A binder that settles on a β-sheet faces a mixed chemical problem: it must cover greasy side chains while leaving partners for the polar groups it shuts away from water. The site considered here, on a CheX-like chemotaxis phosphatase domain-containing protein from Planctomycetota, offers such a surface of strands and bordering loops. All structures and effects on binding described below are computed, not measured.

Target sequence: MIDQVCLSDALLEGAKEVFGTMIFMDIEESSEPDQQIEGDALLGSITFMGDLEGCMAICCGDSCAKTIAANMLGMEPDDQISRDDINDAIGEVTNMVMGSVKARLNGTVGNLNVSIPTVVRGQKIENSLGDPENKVSVKVNIEDEYAAEFLLLYREGSG

Starting minibinder, 67 residues: GLWAVAVKDGKLTIQPMDAGDEEEAEEEADELLSESDLSEEEYAYYKKAMMKQARSMIKILKERRAQ

The binder meets the target through its first two strands and its second helix. Each variant is built on, and compared with, the working design, meaning the best so far.

Swapping Q to H at position 53, in the second helix, is predicted to destabilize the complex. The glutamine hydrogen-bonds to target S45 and packs against T47, whereas histidine only grazes them. A rigid ring probably cannot place its polar atoms where the flexible amide does, and Q53 stays.

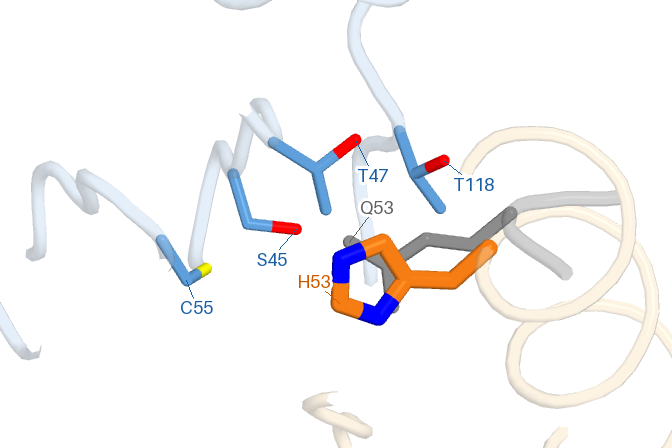
Q to H at position 53 near target S45, T47, C55 and T118, with the old side chain gray, the new one orange and target residues blue. These views use one predicted model apiece and draw its polar contacts as dashes; some don't hold up in repeat predictions, and the text doesn't count them.

Changing L to F at position 2, in the opening loop, makes no appreciable predicted difference. Either side chain merely brushes target R155, so the ring seems to find nothing new to cover. Leucine is retained.

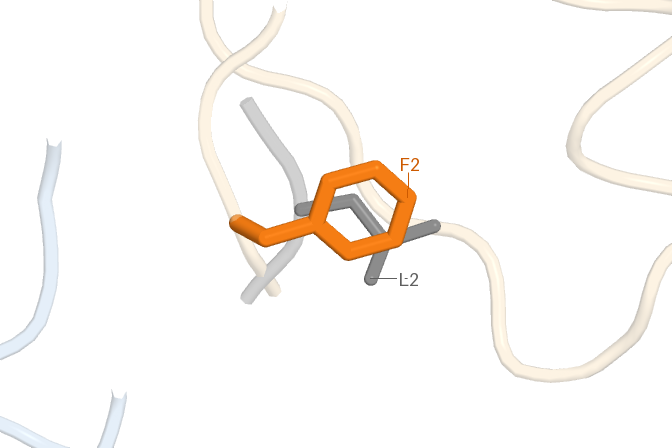
L to F at position 2, with no target residue close enough to draw.

In the second strand, L to P at position 12 is expected to hurt. Leucine lies against a hydrophobic patch formed by target L43, V120 and I125; proline touches G122 and I125 but leaves L43 and V120. It also lacks a backbone NH and fits strands poorly, so both packing and strand geometry may suffer. The swap is discarded.

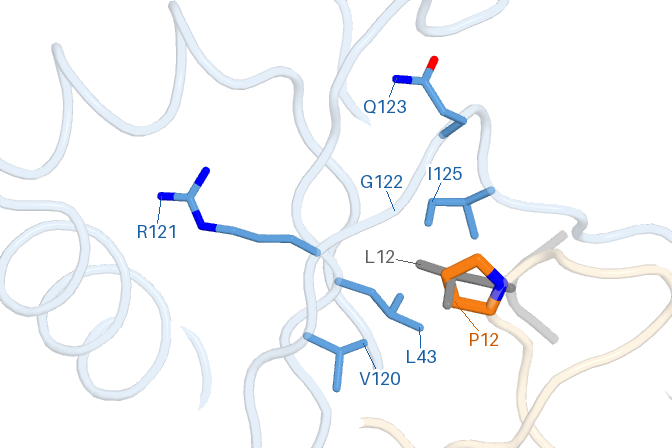
L to P at position 12 beside target L43, V120, G122 and I125.

At the amino terminus, G to P at position 1 leaves predicted stability essentially unchanged. Both residues make only glancing contact with target M49, E53 and R155, which may be why stiffening this end matters little. Glycine remains.

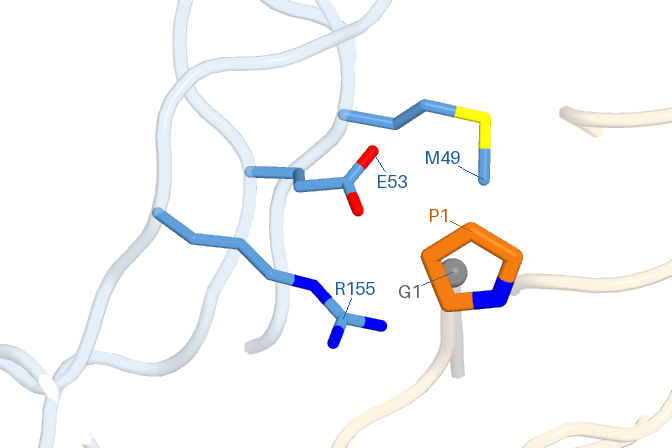
G to P at position 1 near target M49, E53 and R155.

A variant pairing L to I at position 2 with L to A at position 12 is predicted to destabilize the complex, and is set aside. Residue 2 stays peripheral, now skimming target M49. Alanine 12 forms a backbone hydrogen bond with target E126 but gives up the hydrophobic patch. That lost packing is the likelier cause, though the swaps are not tested separately.

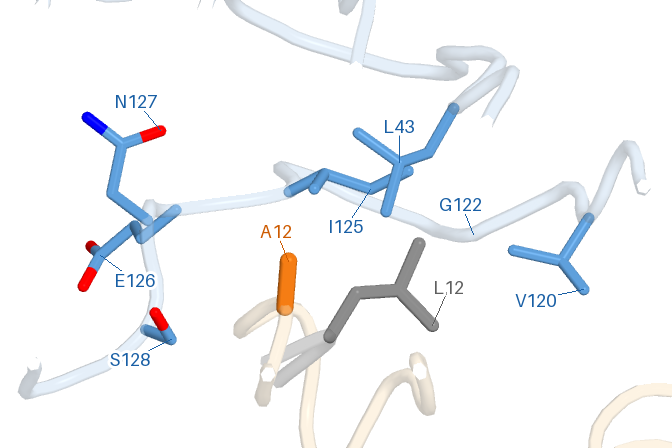
L to A at position 12 with target L43, V120, I125 and E126.

Combining W to Y at position 3 with I to P at position 14, one in each strand, is expected to hurt. Tryptophan spreads across target G54, C55, L153, Y154 and R155; tyrosine no longer reaches Y154 or R155. Isoleucine packs against target C55, L129 and L153, while proline keeps only L153. Thinner packing or a distorted strand could outweigh a new salt bridge between binder D18 and target R155. Neither swap is kept.

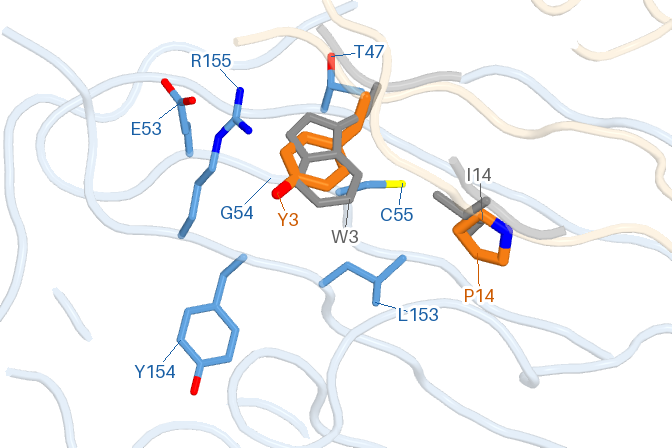
W to Y at position 3 and I to P at position 14 around target G54, C55, L153, Y154 and R155.

Together, L to Q at position 12 and Q to E at position 53 are predicted to destabilize the complex, and both are dropped. No reliable bound arrangement emerges, so new contacts cannot be read. On chemical grounds, the first puts a polar group on the hydrophobic patch, and the second replaces a hydrogen-bond donor with a charge near target S45. Either could be costly.

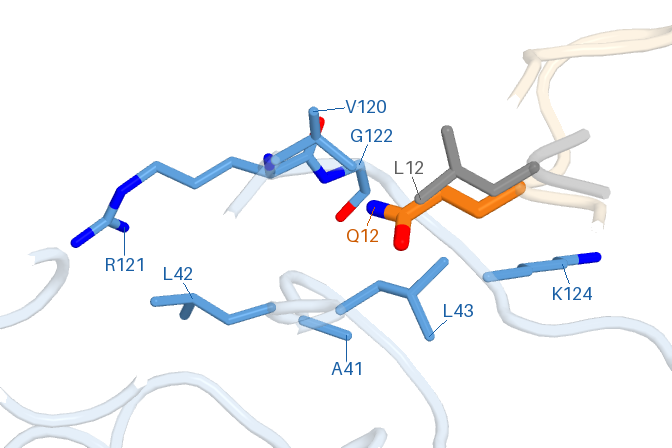
L to Q at position 12 near target L43, V120 and G122.

The swap of Y to F at position 45, in the second helix, is expected to hurt. Tyrosine rests on target V120 and hydrogen-bonds to the backbone of R121; with phenylalanine, the binder's placement becomes uncertain. Since only a hydroxyl is removed, that bond plausibly helps position the helix. Tyrosine stays.

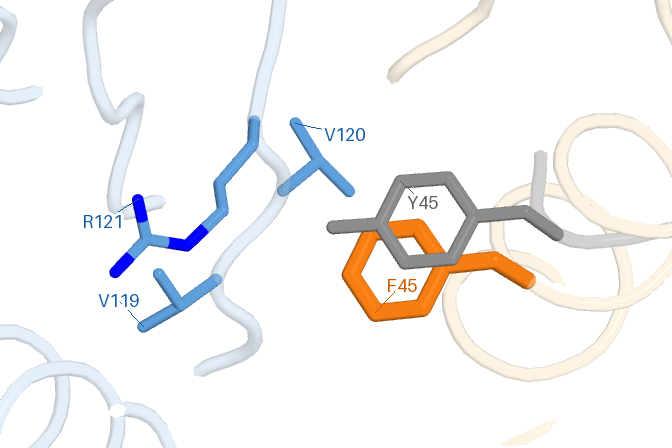
Y to F at position 45 beside target V119, V120 and R121.

With L to I at position 12, predicted stability is about level. Isoleucine leaves target L43 but still covers V120 and I125, adding contact with G122 and a backbone hydrogen bond to E126. A branched hydrocarbon of the same size apparently serves as well, but with no clear gain the working design keeps leucine.

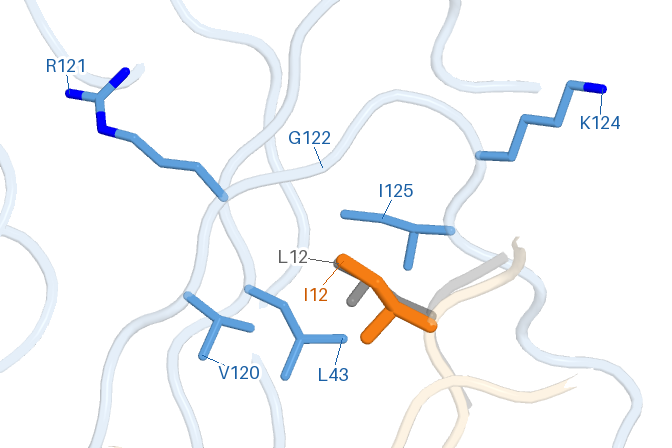
L to I at position 12 among target L43, V120, G122 and I125.

Introducing I to R at position 14 along with M to L at position 57 is predicted to destabilize the complex. Arginine retains target L153 but loses C55 and L129. On the helix, leucine keeps methionine's contact with target T47 and adds M49 and S115. A charge in a largely nonpolar spot is the more obvious suspect, although the pairing leaves this open. Both are rejected.

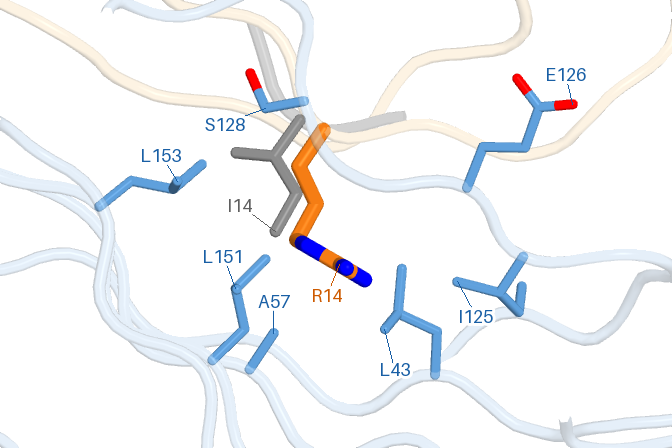
I to R at position 14 near target L43, I125, L151 and L153.

Farther along the helix, L to M at position 61 is predicted to stabilize the complex. Both side chains pack against target M49, but binder Q53 now gains hydrogen bonds to target S115 and the backbones of S45 and I116. The more flexible methionine may let the helix settle more closely. This variant becomes the working design.

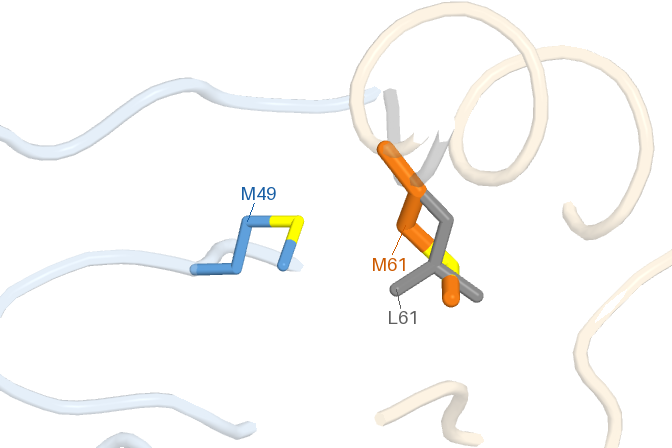
L to M at position 61 next to target M49.

Replacing W to give the swap W to F at position 3 is predicted to be roughly neutral. The smaller ring holds target G54 and C55 but releases L129, L153, Y154 and R155, and binder Q53 loses its bonds to S115 and I116. The contacts do not explain why this costs so little. Tryptophan is retained.

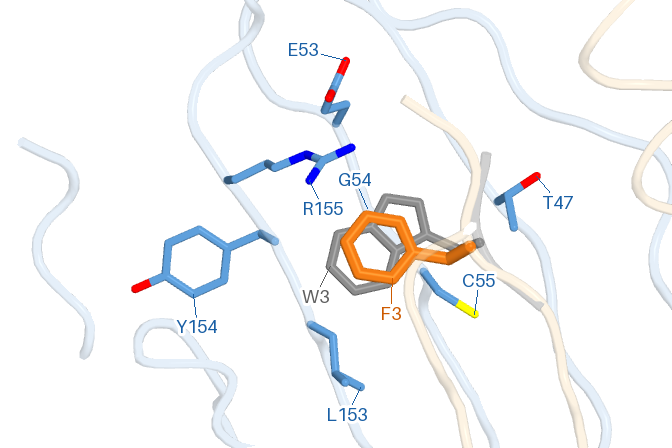
W to F at position 3 with target G54, C55, L153, Y154 and R155.

Near the helix's end, R to G at position 64 is expected to hurt. Arginine lays its long chain on target M49 and hydrogen-bonds to N113 and the backbone of N111. Glycine makes no lasting contact, and binder Q53 again loses S115 and I116. The swap probably removes an anchor while loosening the helix, and it is not adopted.

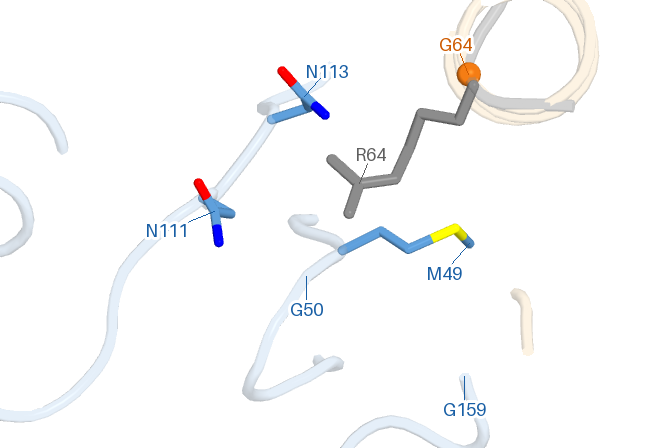
R to G at position 64 near target M49, N111 and N113.

Two helix swaps, Y to M at position 45 and A to V at position 49, are jointly predicted to destabilize the complex. Valine packs against target T118 and V120, which alanine only grazes. Methionine, however, gives up tyrosine's hold on V120 and R121, and binder Y46 also loses its bond to the R121 backbone. This fits a need for the tyrosine hydroxyl, though crowding by valine cannot be excluded. The working design is unchanged.

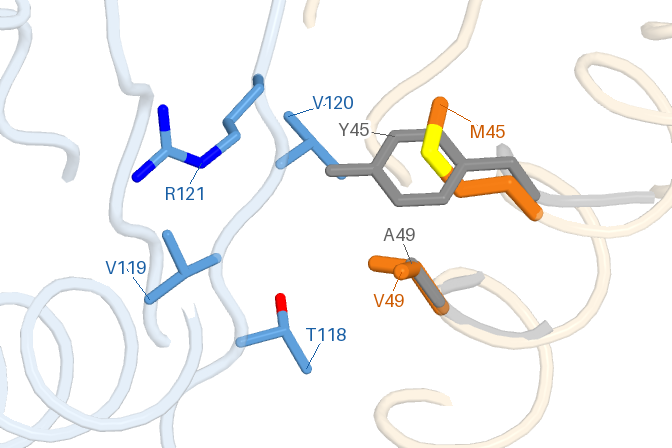
Y to M at position 45 and A to V at position 49 along target T118, V119, V120 and R121.

In the first strand, A to Y at position 6 is expected to help. Neither residue maintains contact with the target. Nearby, binder W3 gains packing on target T47 and binder V5 on S45, while binder L12 loses V120, G122 and I125. The effect is presumably indirect, perhaps because tyrosine, which favors strands, alters how the binder's sheet sits. Y6 joins M61 in the working design.

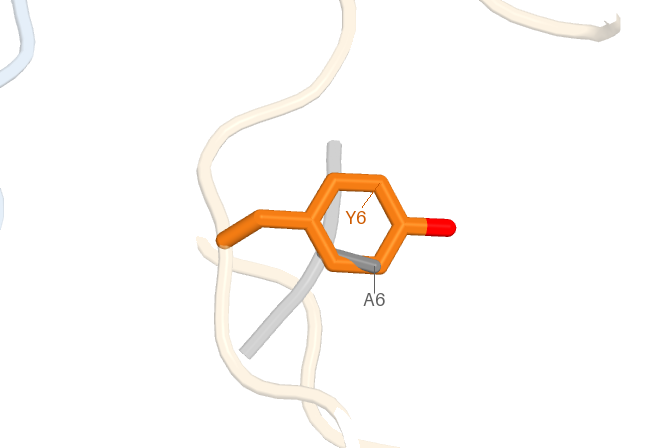
A to Y at position 6, with no target residue within drawing range.

Making D to N at position 21, in a loop, together with M to I at position 50, in the second helix, is predicted to stabilize the complex. Neither position touches the target steadily before or after, and the new packing of binder M57 on target S115 explains little by itself. Removing a charge from an acidic binder or adjusting its internal packing might contribute, but neither swap can be credited alone. Both are carried forward.

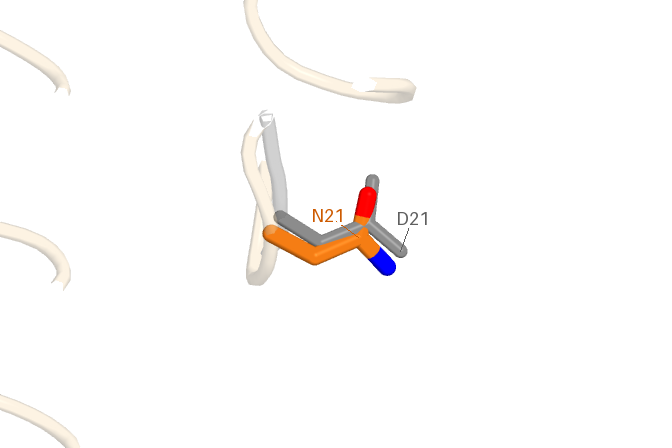
D to N at position 21, with no target residue near enough to show.

The best design overall thus carries Y6, N21, I50 and M61, and its complex is predicted to be far more stable than the starting one, with a confidently modelled interface.

Final sequence: GLWAVYVKDGKLTIQPMDAGNEEEAEEEADELLSESDLSEEEYAYYKKAIMKQARSMIKIMKERRAQ

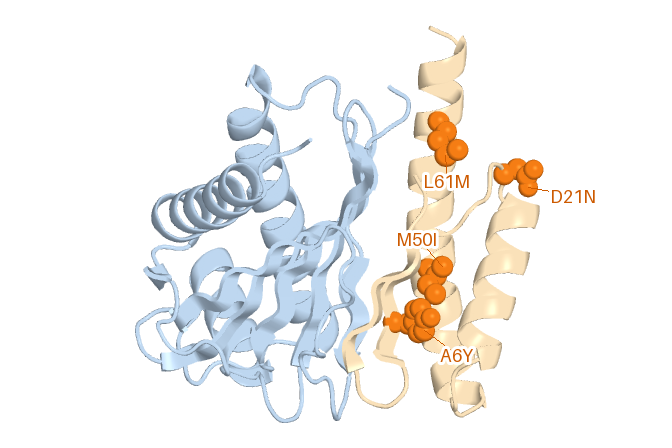
The final complex, with the target pale blue, the binder pale orange and side chains that differ from the start as orange spheres.

For this target, the predictions favor hydrophobic strands paired with a helix carrying well-placed polar groups. On the strands, they favor leucine or isoleucine at binder position 12, by the target's L43 and I125, and a large aromatic at position 3, over G54 and C55. Isoleucine at 14 appears to suit C55 and L153, though it was only changed in pairs. On the helix, they favor tyrosine at 45 for the target's R121 backbone, glutamine at 53 for S45, S115 and I116, methionine at 61 against M49, and arginine at 64 for N111 and N113.

The predictions argue against proline in the binding strands, small or polar side chains on the hydrophobic patches, and removal of the helix's hydrogen-bonding groups. The binder's first two positions seem tolerant, while positions that never steadily touch the target can still improve predicted binding.